Side-chain swaps in a minibinder against Streptomyces SsgA

The starting design was a 93-residue helical minibinder, and its target was an SsgA family sporulation and cell division regulator from Streptomyces.

Target sequence: MQLAIEDRARAHLITDAPQNRSVPVALRYDPSVDPLAVRLVIPPDVSPSSNETEWVFARSLLEKGLSRPAATESGDVRVWPCGRVQAVLELHSPQGVAVMQFDSAALLRFLHHTHESETTPTH

Starting binder: DEELSEEEEEEFFEAQGASIRESYAELLRQIIEKFQEVYEEGGEEEGYREVLREYKDEIKKLPKSMRNMFKRLLALYFDDEEEFFELFDEFIQ

A model of the two together, with the target as the first chain:
């Protein structure tokens, strides 16, 4: 009944380099595994922890973070708005923080798809 | 040496192009939250100036590359980013 969703997006990795680095990411939602969670899949060389290329957090955190700063209880994932049309995700590890900038529209499209996947057509 | 563990030193060398120190990320988030408040209240230039003034000393302590990164991200609040770059540089130099 519910369908797994994967959207692809581009994020800009915010570093101390002169140019932001554009990286491909995947946003996943699988309600058969956890209907309350989403997953961000990033390239291993971008992850602040070499052992974690998939970051799991509440879908509601992403929804809140597009309007006001929000974080997981552990603080390992934070989301906050930046300007009119951008949002930032922070991925924290003991080694450092990956700061990734997204178009808010890409995150909103993903969230919309996850809600569509929950709506079963009824007649 | 004593400031960083062996693991932290190795990770810094391997991942410096991919991530930033937590203290830099925390400072950036604090400033952006205040910029966002100014933007939501109407985006008056003096409001942004007040935030830069509040964080001036902390920003000046950052490495040059990190100050440039902060400047680029904060410029997202302005239609004319060159005007903001001049403002930022006058405050921080």
């Amino acid at each position: 009944m519910q369908l797994a969703i994967e959207d692809r997006a581009r994020a800009h990795l915010i570093t101390d380099a002169p140019q932001n680095r554009s990286v491909p990411v995947a946003l996943r939602y699988d309600p058969s595994v956890d209907p309350l969670a989403v997953r961000l899949v990033i390239p291993p060389d971008v992850s602040p922890s070499s052992n974690e290329t998939e970051w799991v957090f509440a879908r509601s955190l992403l929804e809140k973070g597009l309007s006001r700063p929000a974080a997981t209880e552990s603080g390992d994932v934070r989301v906050w708005p930046c300007g009119r049309v951008q949002a930032v995700l922070e991925l924290h590890s003991p080694q450092g923080v990956a700061v990734m900038q997204f178009d808010s529209a890409a995150l909103l499209r993903f969230l919309h798809h996850t809600h569509e996947s929950e709506t079963t057509p009824t007649h | 040496d004593e400031e960083l563990s062996e693991e932290e030193e190795e990770e810094f060398f391997e991942a410096q192009g991919a991530s930033i120190r937590e203290s830099y990320a925390e400072l950036l988030r604090q400033i952006i939250e205040k910029f966002q408040e100014v933007y939501e209240e109407g985006g008056e230039e003096e409001g942004y100036r007040e935030v830069l003034r509040e964080y001036k000393d902390e920003i000046k302590k950052l490495p040059k590359s990190m100050r440039n990164m902060f400047k680029r991200l904060l410029a997202l609040y302005f239609d004319d980013e060159e005007e903001f770059f001049e403002l930022f540089d006058e405050f921080i130099q």

The binder's helix 2 lay across the target's Arg78, Trp80 and Cys82. In the loop before that helix, binder Ile20 made a backbone hydrogen bond with the target strand at Val97. Helix 4 reached the target loop running from Ile14 to Asn20, as well as the area around Cys82 and Gln86.

All structures and outcomes here were computed, and no affinity was measured. Each variant was built on the best design so far, called the baseline, and compared with it.

1. A18S, E22Y and R72F together made the binder less likely to bind, by the model. In the baseline, binder Ala18 touched the target's Leu13 and Val46, Glu22 rested against target His92 and Val97, and Arg72 hydrogen bonded to target Asn20 and the Ala17 backbone. Phenylalanine cannot make those bonds, but the variant could not be placed reliably, so no single swap could be blamed. All were dropped.

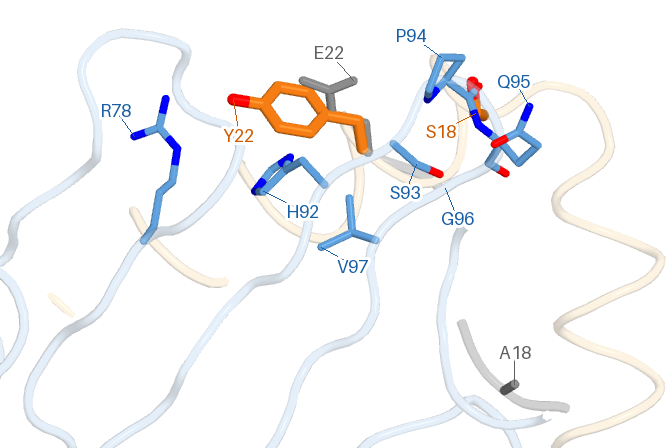
A18S and E22Y overlaid on the earlier pose near target His92 and Val97, with old side chains in gray, new ones in orange and target residues in blue. Throughout, dashed lines are the polar contacts of just the one model drawn; the text follows the consensus of the predictions, so the two can differ.

2. R29E left the predicted chance of binding about where it was. Arg29, on helix 2, had leaned against the target's Trp80 and the like-charged Arg78. Glutamate formed a salt bridge with Arg78 but sat near target Glu90, so it probably traded one repulsion for another. The baseline kept its arginine.

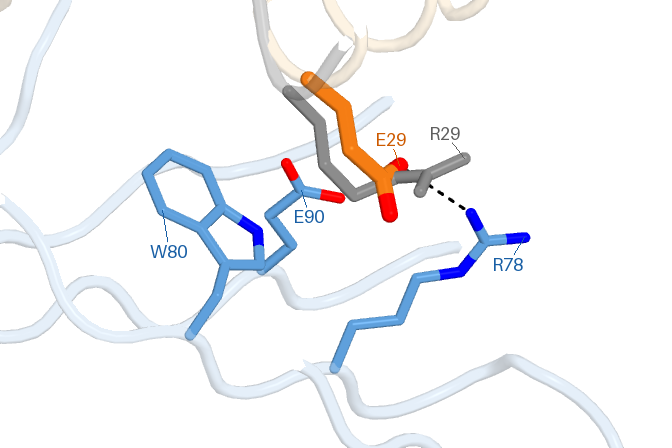
R29E with target Arg78, Trp80 and Glu90.

3. With E2K and E10M, the model rated binding more likely. Neither helix 1 glutamate had held a steady contact, and Lys2 found none either. Met10 reached the target's Ser93 as the pose shifted, while binder Ala18 left target Val46. A flexible, nonpolar side chain may have helped helix 1 settle, though the swaps were not tested separately. Both were carried forward.

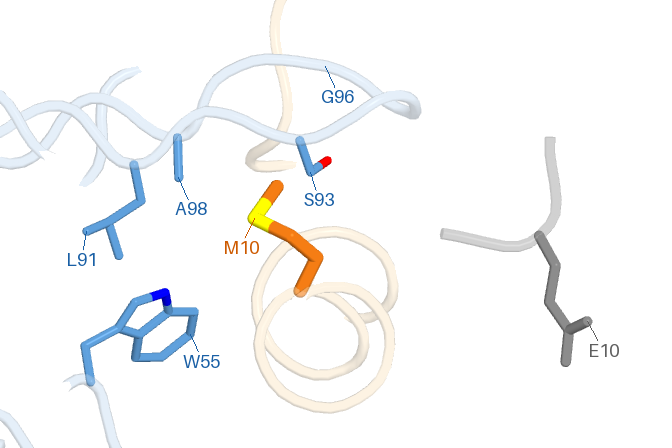
E10M near target Trp55, Leu91 and Ser93, with the old binder overlaid on the new pose.

4. S19D, R29L and E40H gave a variant far less likely to bind, by the model. Binder Ser19 had skimmed the target's Gln95 to Val97, Arg29 had lain against target Arg78 and Trp80, and Glu40 had no lasting partner in this baseline. No dependable pose emerged, leaving the cause unresolved, and the set was discarded.

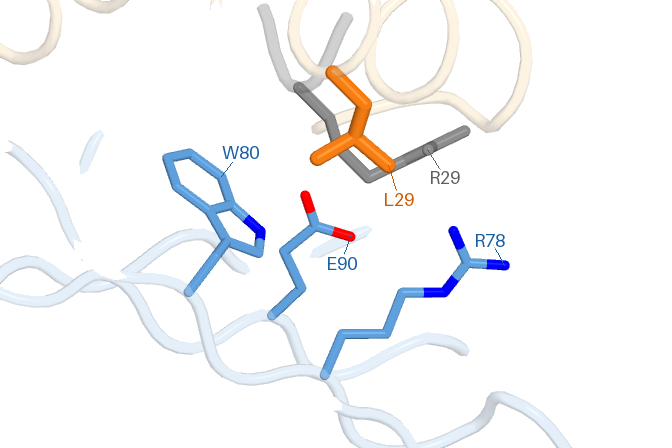
R29L overlaid on the earlier pose beside target Arg78, Trp80 and Glu90.

5. E3R, E9F and M66L raised the modelled likelihood of binding. Binder Glu9 had touched the target's Glu54 and Trp55, hydrogen bonding to the latter. Phe9 gave up that bond but stayed against both and extended to target Leu40, Ile42, Thr53 and Leu91, a largely hydrophobic patch well suited to a ring. Binder Glu6 and Met10 also came against Trp55. Position 3 stayed clear of the target, and Leu66 lost the contact methionine had with target Asp16. Phe9 was the plausible contributor, though not isolated here, and all three swaps entered the baseline.

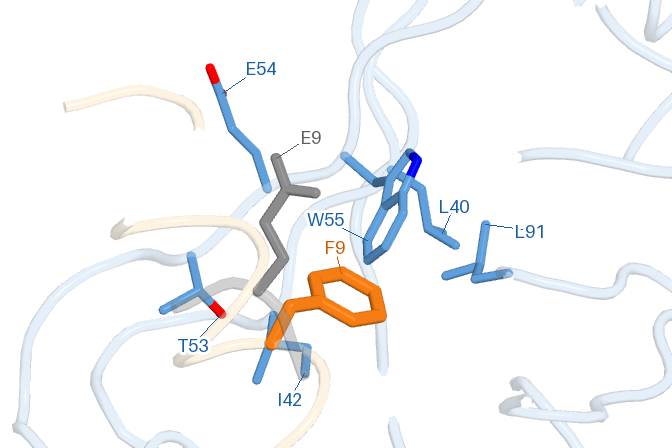
E9F among target Leu40, Ile42, Thr53, Glu54, Trp55 and Leu91.

6. S19L was more likely to bind, by the model, and was kept. Serine in this binder loop had only brushed the target from Gln95 to Ala98, whereas leucine nestled against Gln95, Gly96 and Ala98. Its larger nonpolar side chain probably covered the strand better. Binder Ile20 also picked up target Thr15, and Met10 exchanged target Val97 for Leu91.

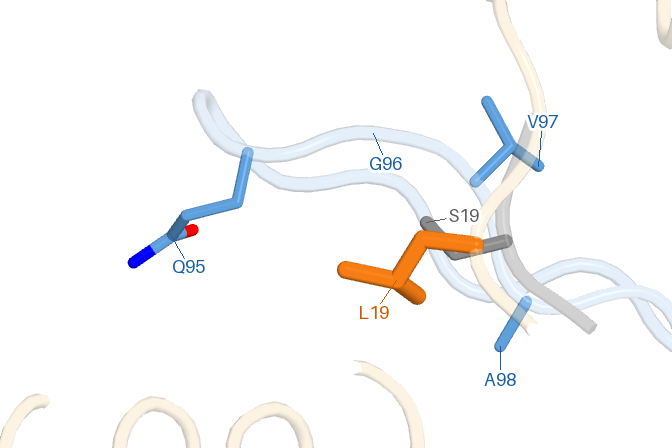
S19L against target Gln95, Gly96, Val97 and Ala98.

7. E6S made no real difference to the prediction. Binder Glu6 had touched the target's Trp55 while sitting near the like-charged Asp76. Serine kept the tryptophan contact and removed the charge, which suggested that this repulsion cost little. Glu6 stayed.

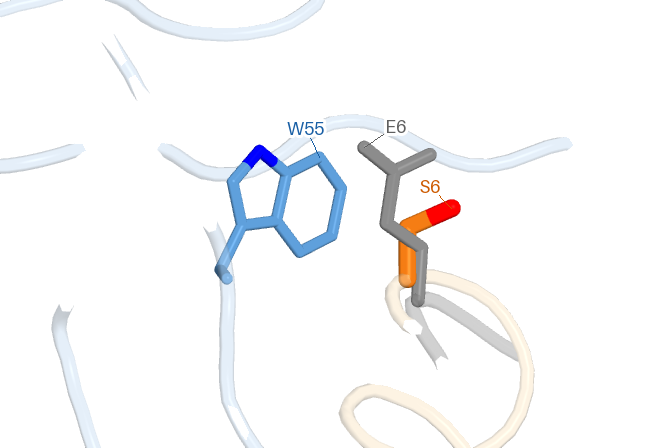
E6S beside target Trp55.

8. F9L lowered the chance of binding in the model. Leucine still reached the target's Ile42, Thr53 and Trp55, but lost Leu40, Glu54 and Leu91. Binder Phe13 took up Leu91, evidently without making up the difference. Hydrophobicity alone seemed insufficient for a patch that the broader ring had filled, so Phe9 was retained.

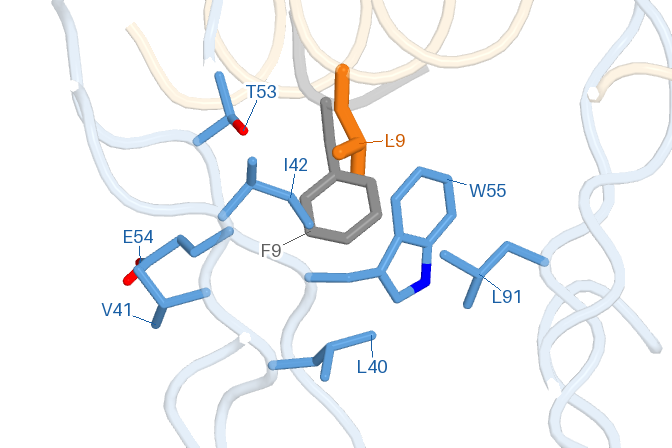
F9L with target Leu40, Ile42, Thr53, Glu54, Trp55 and Leu91.

9. A18G with L76I came out about as likely to bind as the baseline, by the model. Binder Ala18 had only grazed the target around Leu13 and Thr15, and glycine's contacts were similarly faint. On helix 4, Ile76 kept leucine's contact with target Gln86 and added Cys82. These modest rearrangements were not adopted.

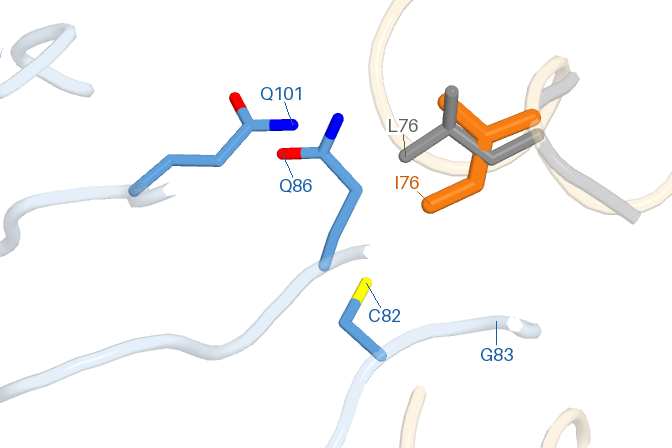
L76I near target Cys82, Gly83, Gln86 and Gln101.

10. A18Y improved the predicted odds of binding. Where alanine had hardly reached the target, tyrosine lay against its Leu13, Arg21 and Val23. A ring can cover both aliphatic side chains and the stem of an arginine, which probably outweighed the loss of binder Gln16's hydrogen bond to Arg21 and Phe12's contact with Val23. Tyr18 joined the baseline.

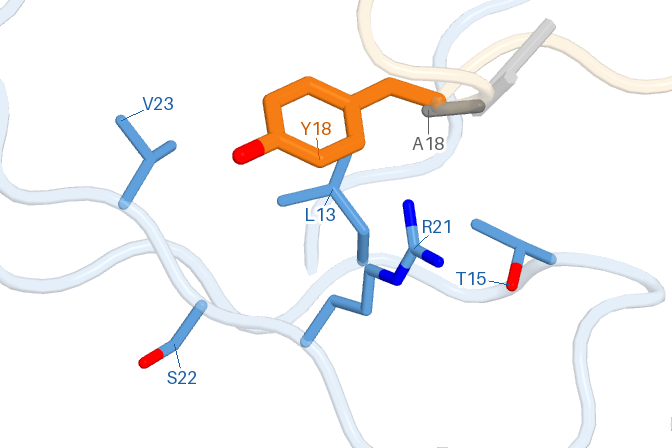
A18Y against target Leu13, Arg21 and Val23.

11. After L66Q, binding was less likely, by the model. Leu66, on helix 4, had by now settled against the target's Thr15 and Asp16, but glutamine held neither. The pose shifted, and despite some new contacts along helix 1, binder Phe9 lost target Leu40 and Glu54, and Ser5 lost its hydrogen bond to the Glu54 backbone. A nonpolar residue at 66 may have helped seat the whole binder, and leucine stayed.

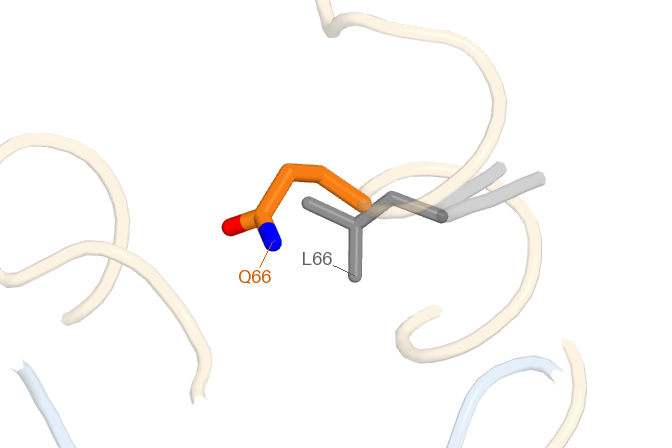
L66Q with the old binder overlaid on the new pose and no target residue close enough to draw.

12. E8M and P63K left the model's verdict essentially unchanged. Binder Met8 sat more fully against the target's Thr53 than glutamate had, while Lys63 only skimmed target Asp16, which proline had rested against. Binder Leu66 also lost target Thr15. Small gains and losses may have cancelled, and neither swap was kept.

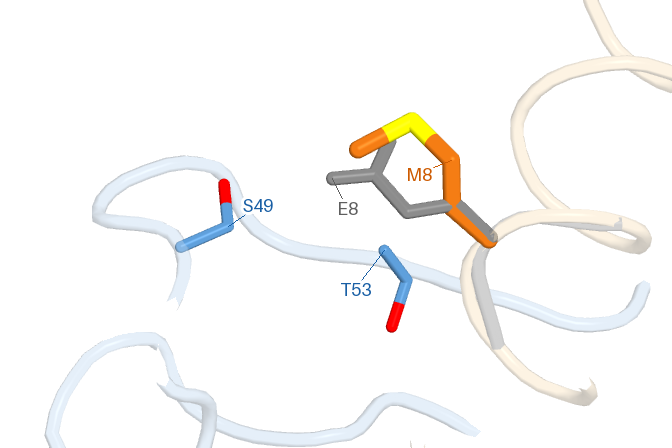
E8M near target Ser49 and Thr53.

13. L4M, L76N and Y77I neither raised nor lowered the predicted likelihood of binding appreciably. Binder position 4 had no steady contact either way, and Asn76 added target Cys82 to leucine's contact with Gln86. Ile77 lost tyrosine's hydrogen bond to the target's Gly83 backbone and most of its hold on Cys82 and Gly83. Gains elsewhere, including a salt bridge from binder Arg29 to target Glu90, may have compensated. The baseline stood.

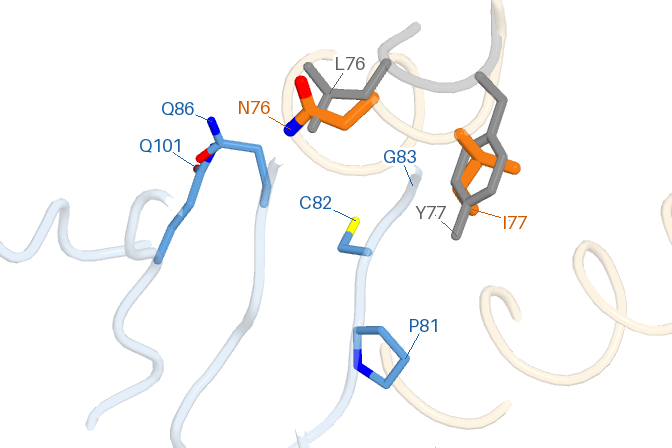
L76N and Y77I near target Cys82, Gly83 and Gln86.

14. The model judged Y18D with L66H less likely to bind. Binder Asp18 formed a salt bridge with the target's Arg21 and touched Leu13 and Thr15, but lost tyrosine's contact with Val23. His66 kept target Asp16 and lost Thr15. Both swaps reduced nonpolar coverage, so either could have been responsible despite the new ion pair. Both were dropped.

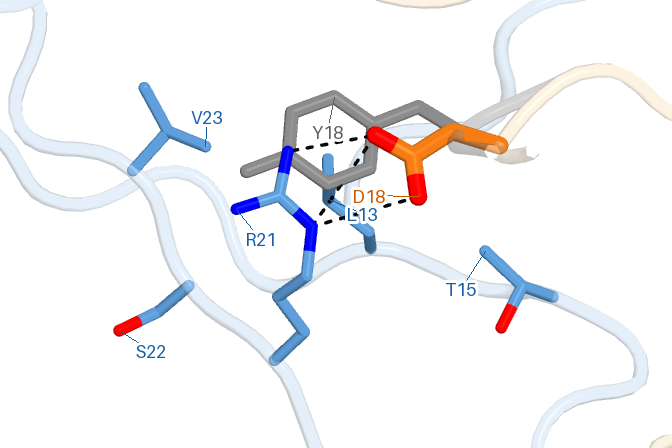
Y18D with target Leu13, Thr15, Arg21 and Val23.

15. L4M, I32V and M69R produced a variant more likely to bind, by the model. Met4 again had no steady contact, and Val32 touched target Trp80 and Cys82 as isoleucine had. On helix 4, Met69 had rested against target Ile14 and Thr15. Arg69 kept Ile14 and hydrogen bonded to Asn20 and to the backbone of target Thr15, Ala17, Pro18 and Gln19. Arginine suits a loop with exposed carbonyls, making this the likeliest explanation, though it was not tested alone. Binder Arg29 also paired with target Glu90. All three swaps were carried forward.

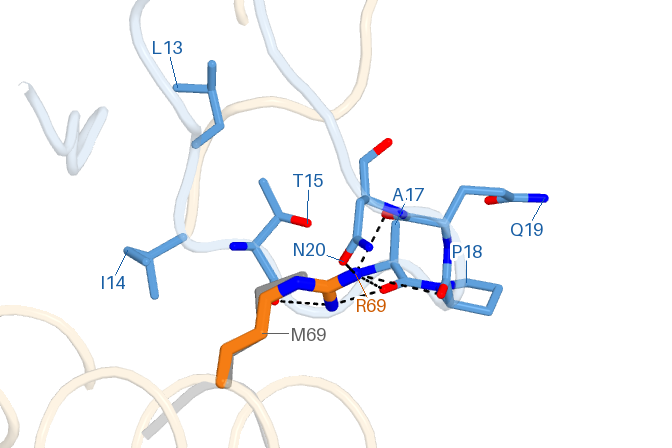
M69R beside the target loop from Ile14 to Asn20.

16. E8A had little effect on predicted binding. Binder Glu8 had lain against the target's Thr53, while alanine only brushed it and Glu52. Binder Phe9 gained target Val41, and Arg69 lost its contacts with target Ile14 and Thr15. As with methionine earlier, the side chain at 8 seemed to matter little, and glutamate stayed.

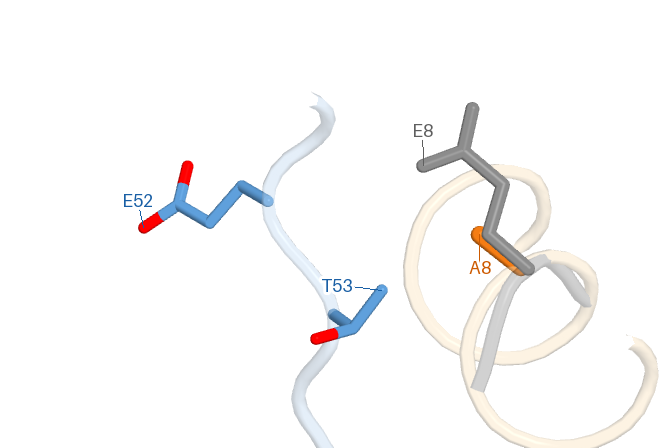
E8A near target Glu52 and Thr53.

The best design was variant 15, carrying E2K, E3R, L4M, E9F, E10M, A18Y, S19L, I32V, M66L and M69R. It had a confidently predicted interface and was far more likely to bind than the starting design, by the model.

Final binder: DKRMSEEEFMEFFEAQGYLIRESYAELLRQIVEKFQEVYEEGGEEEGYREVLREYKDEIKKLPKSLRNRFKRLLALYFDDEEEFFELFDEFIQ

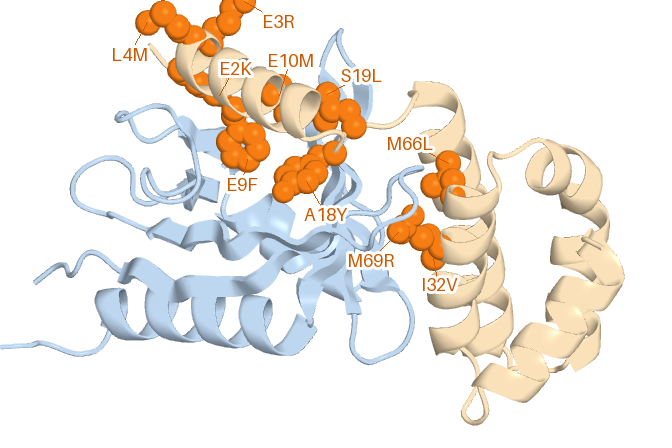
The final complex, with the target in pale blue, the binder in pale orange and side chains that differ from the start as orange spheres.

Overall, the predictions favored broad nonpolar coverage of the target's strands. Single swaps supported phenylalanine at binder position 9 for the Leu40, Ile42, Trp55 and Leu91 patch, tyrosine at 18 over Leu13, Arg21 and Val23, and leucine at 19 along Gln95 to Ala98. They also favored leucine over glutamine at 66, beside target Thr15 and Asp16. Met10 near target Trp55 and Leu91, and Arg69 bonding to the target's Thr15 to Asn20 loop, looked useful but arrived with other swaps. Binder Ile20's backbone bond to target Val97 and helix 2's contact with Trp80 were present in both the starting and final designs.

The changes to avoid, by the model, were shrinking the ring at binder position 9, cutting back the side chains at 18 or 19, and making 66 polar. Positions 6 and 8 were tolerant, as was 76 in the combinations tried. Adjusting charges alone at 6 or 29 brought no predicted gain, so the predictions favored filling hydrophobic patches and satisfying the loop's backbone over pursuing salt bridges.